The target was a MazG-like nucleotide pyrophosphohydrolase from Fromanvirus.

Target sequence: MPEYPANLPIKTLEDIERYAAEADRSNINVLDPTACNNNRARWSAAALHTYAKTVGAEDVEQAISDMLGDLLHLCDAAKLDFSELYDQGRWHYAAELGGE

Starting antibody Fv, numbered sequentially along each chain: VH: QVQLQQSDAELVKPGASVKISCKASGYNFTNFVLHWAKQKPEQGLEWIGYILPKYGLIKYNEKFKGKATLTADKSSSTAYMQLNSLTSEDSAVYFCKRTGRSHWGQGTTLTVSS VL: DIQMTQSPASLSVSVGETVTITCRASENIDDVLAWYQQKQGKSPQLLVYAASKLADGVPSRFSGSGSGTQYSLKINSLQSEDFGSYYCQHRTAEGITFGGGTRLEIK

Predicted starting complex, target first:
């Protein structure tokens, strides 16, 4: 498993807000894959926090589940194939776990 | 706007090797998986493998390991498939296809003949 | 290792008829299934994605249906431009599996 910040539960909207606060978009050490992957997770946490406040999700699990469902609706509206986009994300994720 | 332009038809002798190209335009070449497929006359499509150019991530259909070699040149936005030790069974139309919507190259006909 | 079994292998039909082509997966594929049309000498063109959603520009006489392991492509009121080959396709992050194809010919 890739290493993310350990021992920090991420369950509430306050948790994801705090986790996202250290997103570093400009100072990534590209030679440190763990630092890069930690920042990728924080970038998604920042977006999830904004979404969760908009839709009234009460915790992280609900927010992620709701966002996935809403992405299906957005893909339908845009005539995009969700499964293709998901697989594209999985290809990049697999490479990033391997130190890419 | 996405276009995949494949190299011209090839006529080659048994035992030779051939390298088929697929030049991409209209999108960020390195960020999307490119698949290759084979279609023999009056037969179905067979998946050969894919490459994700950004990372050099490659996967082959087991049937084509040792037969096909996939590479990509990021600077020219061109993917390549080399086929080795050609026999008449390799005579087919070969397609490249980007993942996502229906973005296929026009196909490259390979004829292996003595 | 998912296998896709497509039937029939060929059909000889007349303009105006309704045809159904089926594709069976060896395990549940959760509607991750596409249908392609390929006219002779051309590259495949997407008709249906996500089992039942029509690609842009595809006539409404085409429809996809099914779930789990059983899927169908239906063509109502066949037109002369509909003759050619049809393939189902399942895709995962690991690769692509095509059905064996169905050749649709003029009777």
């Amino acid at each position: 498993m890739p290493e993310y910040p350990a021992n920090l539960p991420i369950k509430t909207l306050e948790d994801i807000e705090r986790y996202a606060a250290e997103a570093d978009r400009s100072n990534i050490n590209v030679l440190d894959p763990t630092a890069c992957n930690n920042n990728r997770a924080r970038w998604s946490a920042a977006a999830l926090h904004t979404y969760a406040k908009t839709v009234g999700a009460e915790d992280v699990e609900q927010a992620i589940s709701d966002m996935l469902g809403d992405l299906l609706h957005l893909c339908d509206a845009a005539k995009l194939d969700f499964s293709e986009l998901y697989d594209q994300g999985r290809w990049h994720y697999a490479a990033e776990l391997g130190g890419e | 706007q996405v276009q995949l332009q494949q190299s011209d038809a090839e006529l080659v002798k048994p035992g030779a090797s051939v390298k088929i190209s697929c030049k991409a335009s209209g999108y960020n070449f390195t960020n999307f998986v490119l698949h290759w497929a084979k279609q023999k006359p009056e037969q179905g499509l067979e998946w050969i493998g894919y490459i994700l150019p950004k990372y050099g991530l490659i996967k082959y259909n087991e049937k084509f390991k040792g037969k096909a070699t996939l590479t990509a040149d990021k600077s020219s936005s061109t993917a390549y498939m080399q086929l080795n030790s050609l026999t008449s069974e390799d005579s087919a139309v070969y397609f490249c296809k980007r993942t996502g919507r229906s973005h296929w190259g026009q196909g490259t006909t390979l004829t292996v003949s003595s | 290792d998912i296998q896709m079994t497509q039937s029939p292998a060929s059909l000889s039909v007349s303009v105006g008829e309704t045809v159904t082509i089926t594709c069976r997966a060896s395990e549940n594929i959760d509607d991750v299934l596409a249908w392609y049309q390929q006219k002779q000498g051309k590259s495949p063109q997407l008709l249906v994605y996500a089992a039942s959603k029509l690609a842009d520009g595809v006539p409404s006489r085409f429809s996809g249906s099914g779930s789990g392991t059983q899927y169908s492509l239906k063509i109502n009121s066949l037109q002369s431009e509909d003759f050619g080959s049809y393939y189902c396709q399942h895709r995962t992050a690991e690769g692509i599996t095509f059905g064996g194809g169905t050749r649709l010919e003029i009777k």

All structures and outcomes here were predicted by a model, and none was checked by experiment.

The first variant carried VL A93L, in CDR-L3, and its predicted affinity was higher than that of the starting design. The alanine had rested against the target's R90 and W91, with a backbone hydrogen bond to W91. Leucine lost that bond but also reached target D87, so in this setting the extra nonpolar surface may have outweighed the loss. This variant became the reference, the design on which further mutations were built.

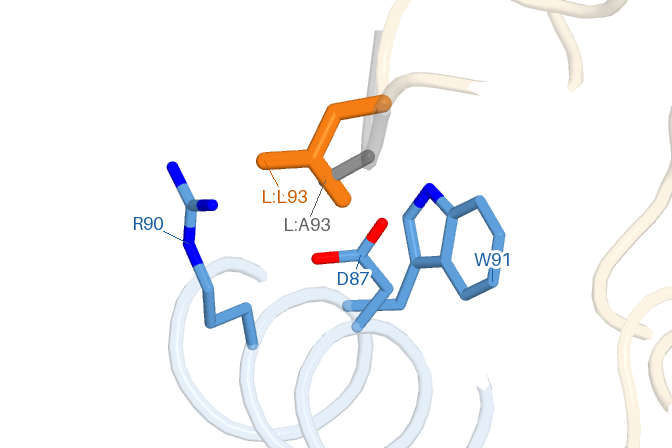
VL A93L beside target D87, R90 and W91, with the old side chain gray, the new one orange and target residues blue. In every panel, a dashed line is a polar contact in that particular model; the text goes by what most predictions agree on, which may be fewer bonds.

VL R91H, in the same loop, left predicted affinity about the same. The arginine had formed salt bridges with target E84 and D87 and a hydrogen bond to the S83 backbone. Histidine gave up the bridges but bonded to target S83 and lay against S83 and E84, while VL L93 gained a backbone bond to target W91. The changes apparently balanced, and the reference stood.

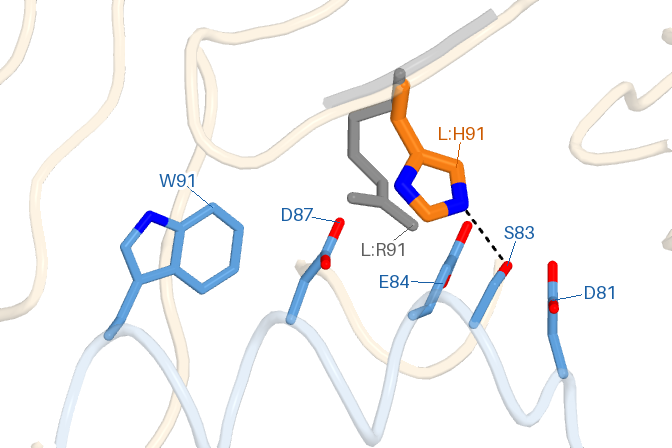
VL R91H with target D81, S83, E84, D87 and W91.

With VH Y50A, in CDR-H2, the Fv was far more likely to bind, by the model. The tyrosine had both touched and hydrogen-bonded to target W91. Alanine stayed in contact without the bond, while VH K59 came against that tryptophan and VH K97 formed a salt bridge with target E84. The bulky ring had probably crowded the tryptophan and kept the surfaces from settling together. This became the reference.

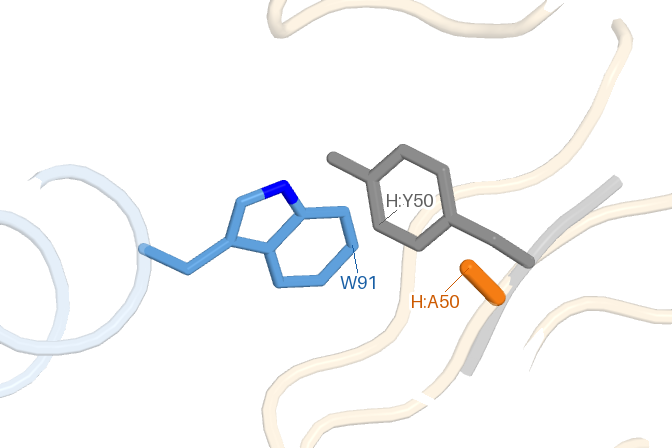
VH Y50A next to target W91.

Combining VH A50S, I51V and G100A made no appreciable difference to predicted affinity. Serine met target W91 as alanine had, VH position 51 still only grazed it, and VH position 100 kept its backbone hydrogen bond to target E84. These conservative mutations seemed to be tolerated, but they were not carried forward.

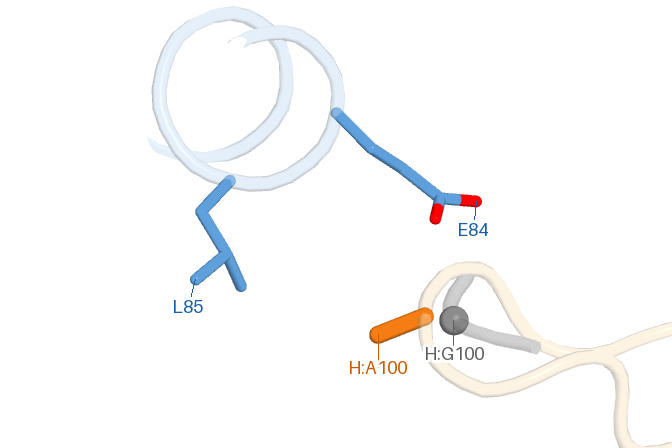
VH G100A with target E84 and L85.

VH V33E, Y55L and G100H together gave a far lower predicted affinity. In the reference, VH V33 lay against target W91, VH Y55 hydrogen-bonded to target E96, and the VH G100 backbone bonded to target E84. The model could not place the variant reliably, so there were no new contacts to interpret. A carboxylate beside a tryptophan on an acidic helix could be costly, but no single mutation could be blamed.

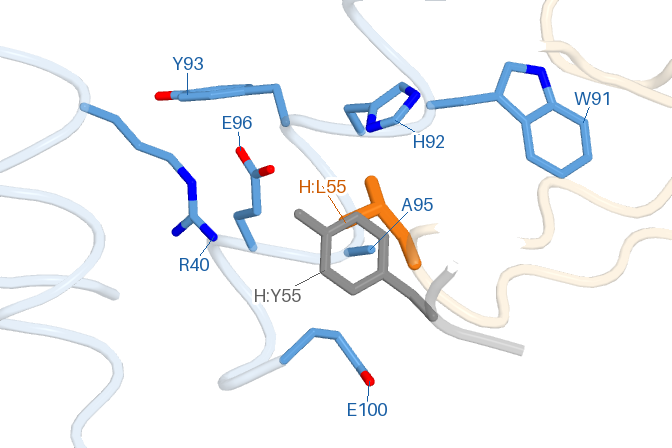
VH Y55L, overlaid on the reference pose, with target R40, W91, H92, Y93, A95, E96 and E100.

VH Y55F alone lowered predicted affinity. Phenylalanine kept the ring's contacts with target H92, A95 and E100, but lost those with E96, including the hydrogen bond. Since the two side chains differ only by a hydroxyl, that group's link to the glutamate was probably useful. The tyrosine stayed.

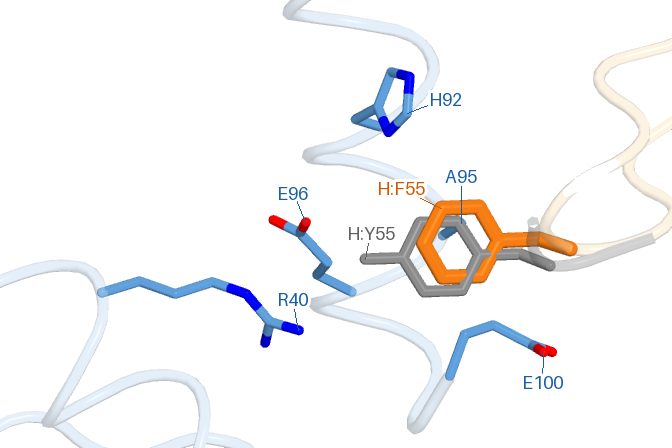
VH Y55F among target R40, H92, A95, E96 and E100.

The next variant joined VH A50Y and T99N with VL L93A and was much less likely to bind, by the model. The restored tyrosine and alanine both hydrogen-bonded to target W91, and the asparagine kept the threonine's bond to target Q88 while adding one to the E84 backbone. However, VH F32 parted from target Q88, VH K59 from target W91, and VH K97 from target E84. Additional hydrogen bonds thus did not guarantee a better interface. Renewed crowding at the tryptophan was plausible, though not isolated here.

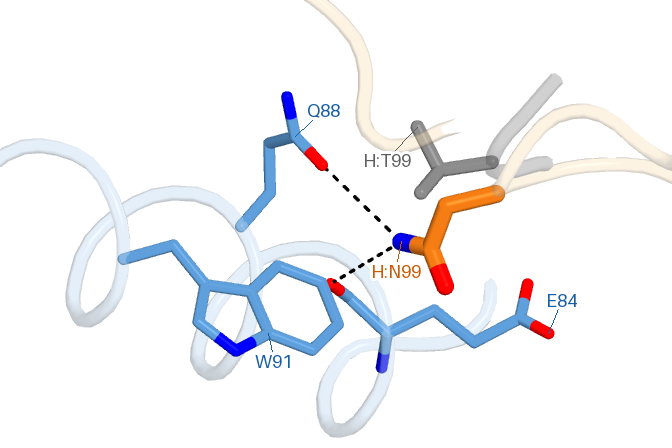
VH T99N with target E84, Q88 and W91.

VL R91H was then tried on the reference containing VH A50, and predicted affinity was again essentially unchanged. Histidine replaced the salt bridge to target D87 with a hydrogen bond and still engaged S83 and E84. A polar side chain without a full positive charge appeared sufficient here, although the reference kept its arginine.

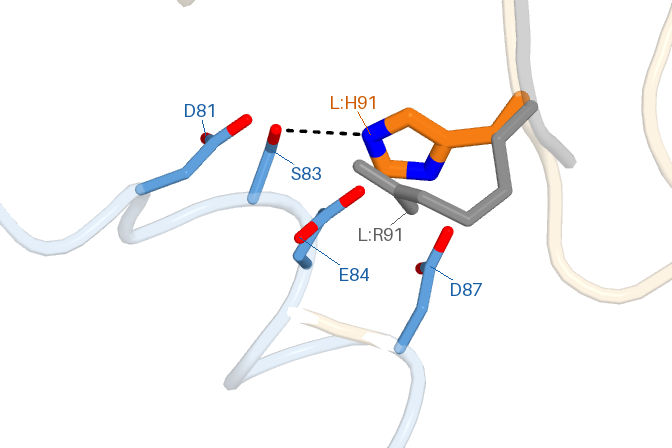
VL R91H with target D81, S83, E84 and D87.

For VH K59I and R101S with the framework mutation VL Y49R, predicted affinity was far lower. Isoleucine still touched target W91, and the new VL arginine kept the tyrosine's contacts with target K79, L80 and D81, adding a bond to the L80 backbone. The serine made a backbone bond to target E84 but lost the hold that VH R101 had on the target's K79 backbone and L80. That loss may have mattered, but its effect could not be separated from the other changes.

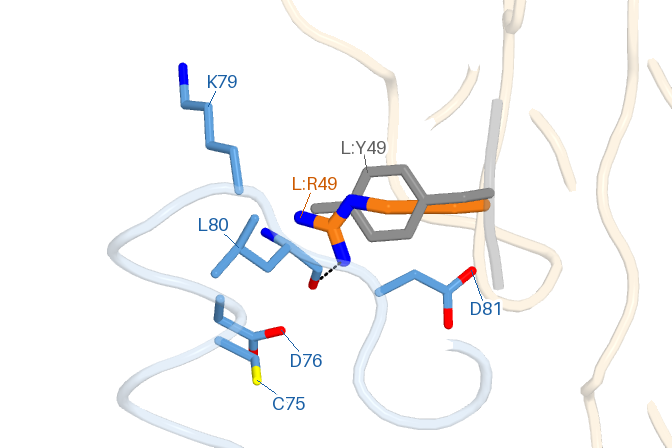
VL Y49R beside target C75, D76, K79, L80 and D81.

The reversion VL L93A, on its own, left the Fv about as likely to bind, by the model. Alanine lost the leucine's contact with target R90, stayed against D87 and recovered a backbone bond to W91. The earlier advantage of leucine therefore seemed to depend on its surroundings, having faded once VH position 50 was small. Leucine remained in the reference.

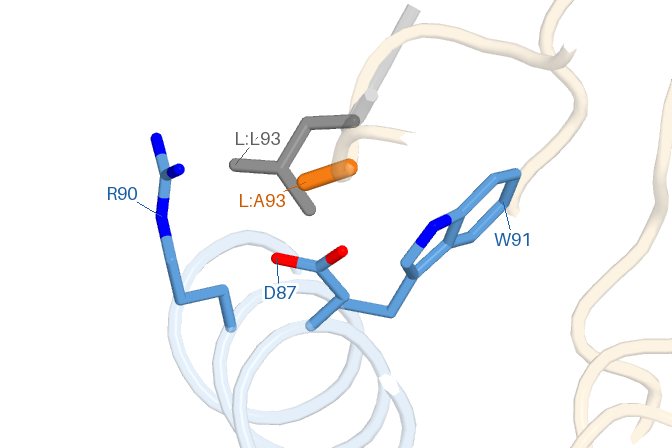
VL L93A with target D87, R90 and W91.

VH A50Y and G56D with VL T92N gave a lower predicted affinity. VH position 56 had no stable contact before or after, and VL position 92 only skimmed the target. The tyrosine regained its bond to target W91, while VH K59 again left that residue and VH K97 lost its bridge to target E84. This fitted the idea of crowding by the ring, though the other mutations may have contributed.

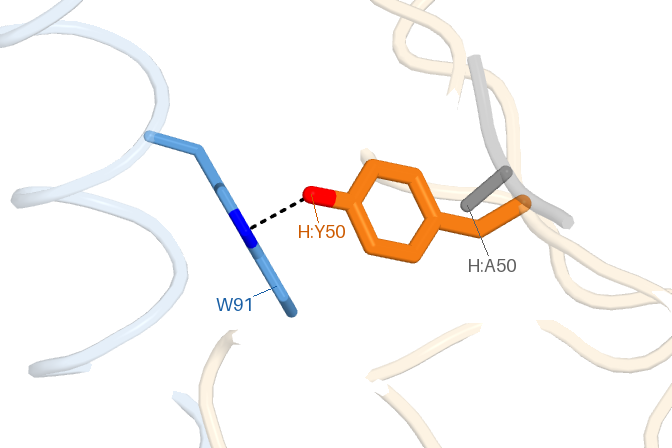
VH A50Y next to target W91.

VH Y55R made binding less likely, by the model. In place of the ring's contacts, arginine formed a salt bridge with target E96 and hydrogen bonds to H92 and the E100 backbone, but it also brought a positive charge close to target R40. Repulsion, along with the loss of the flat aromatic surface, probably outweighed the new polar contacts.

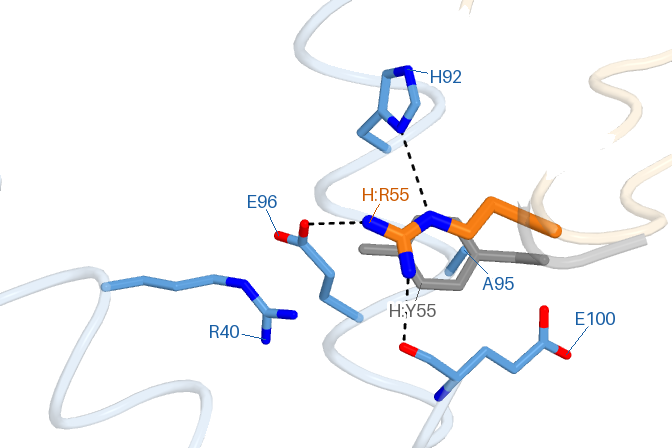
VH Y55R among target R40, H92, A95, E96 and E100.

After VH L52Q, in CDR-H2, predicted affinity was far lower. Leucine had nestled against both W91 and H92 of the target. Glutamine touched only the tryptophan, and the backbone bond from VH V33 to target Q88 disappeared too. This site appeared to need a nonpolar side chain spanning both rings, which may also have steadied the neighbouring loop.

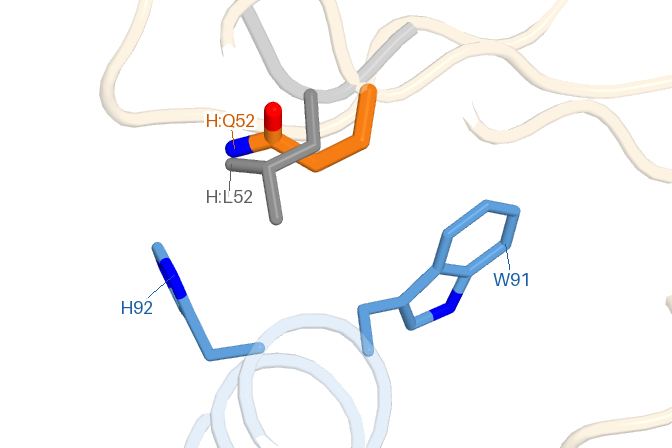
VH L52Q with target W91 and H92.

VL T92I lowered predicted affinity. Threonine and isoleucine alike only brushed target D87, so direct contacts did not explain the result. Elsewhere, VL R91 lost a hydrogen bond to target S83, and VH K97 and VH T99 lost contacts with target E84, suggesting an indirect shift in how the loops sat. The reference was unchanged.

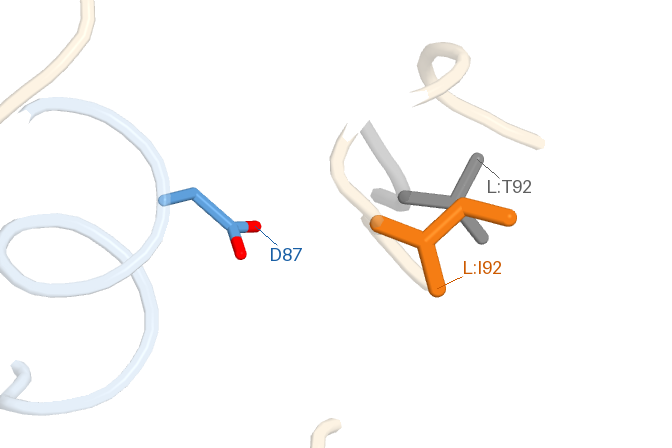
VL T92I near target D87.

With VH N31T, F32Y and G100V, the Fv was more likely to bind, by the model. Threonine kept the backbone bond to target H92 but not the one to Q88, and tyrosine lay against target Q88 as phenylalanine had. Valine preserved the backbone bond to target E84 and added contact with E84 and L85. The target's E84 also gained a backbone bond from VH R101 and a salt bridge from VL R91, while losing VH K97 and VH T99. Filling the space beside the glycine was an attractive explanation, but valine was never tested alone. All three mutations entered the reference.

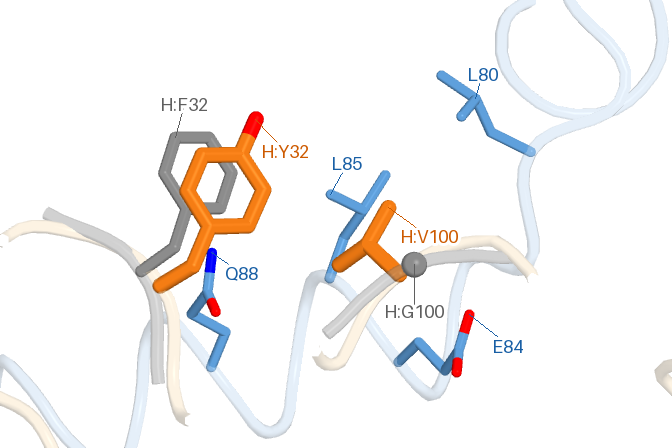
VH G100V and F32Y with target L80, E84, L85 and Q88.

VH Y32F with VL R91H and L93K gave a far lower predicted affinity, and the model found no dependable arrangement for the complex. In the reference, VH Y32 touched target Q88, VL R91 bridged to target E84 and D87, and VL L93 lay against target D87 and R90. The phenylalanine and histidine had been tolerated earlier, which cast suspicion on a lysine near target R90. The background had changed since then, however, so the cause remained uncertain.

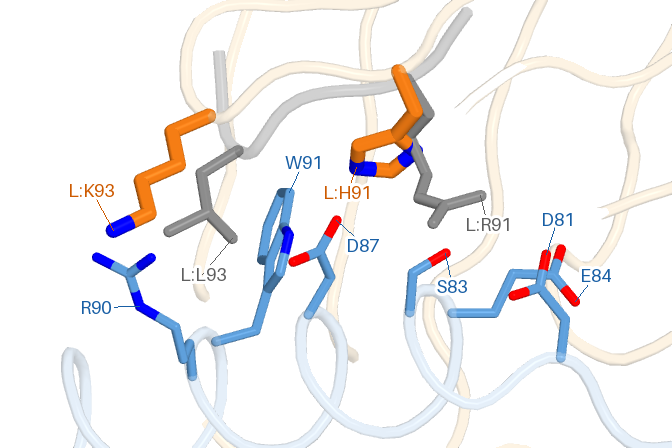
VL R91H and L93K, overlaid on the reference pose, with target D81, S83, E84, D87, R90 and W91.

The best design overall carried VH N31T, F32Y, Y50A and G100V together with VL A93L. Its predicted affinity was far higher than that of the starting Fv, and its interface was modelled with moderate confidence.

Final sequence: VH: QVQLQQSDAELVKPGASVKISCKASGYNFTTYVLHWAKQKPEQGLEWIGAILPKYGLIKYNEKFKGKATLTADKSSSTAYMQLNSLTSEDSAVYFCKRTVRSHWGQGTTLTVSS VL: DIQMTQSPASLSVSVGETVTITCRASENIDDVLAWYQQKQGKSPQLLVYAASKLADGVPSRFSGSGSGTQYSLKINSLQSEDFGSYYCQHRTLEGITFGGGTRLEIK

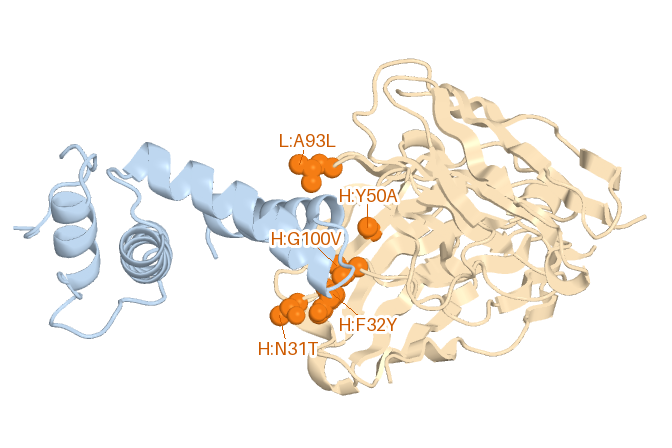
The whole final complex, with the target pale blue, the binder pale orange and side chains that differ from the start as orange spheres.

The predictions favored a largely nonpolar, uncrowded cradle for target W91, built from VH V33, A50, L52, L57 and K59. The clearest preferences were a small residue at VH 50, with serine apparently acceptable, and leucine at VH 52, reaching target H92 as well. At VH 55 they favored tyrosine, whose ring covered the end of the helix while it hydrogen-bonded to target E96. Valine at VH 100, against target E84 and L85, was favored as part of a set with VH T31 and Y32.

The remaining interface was more polar. Arginine at VL 91 met target S83, E84 and D87, and histidine did about as well when tested alone. VH R101 held the target backbone at A78 and K79, VL Y49 covered the adjoining loop, and VL K53 and D56 paired with target D76 and K79, although none of these was varied alone. The predictions argued against tyrosine at VH 50, glutamine at VH 52, phenylalanine or arginine at VH 55 and isoleucine at VL 92, and more tentatively against placing positive charge beside the target's R40 or R90.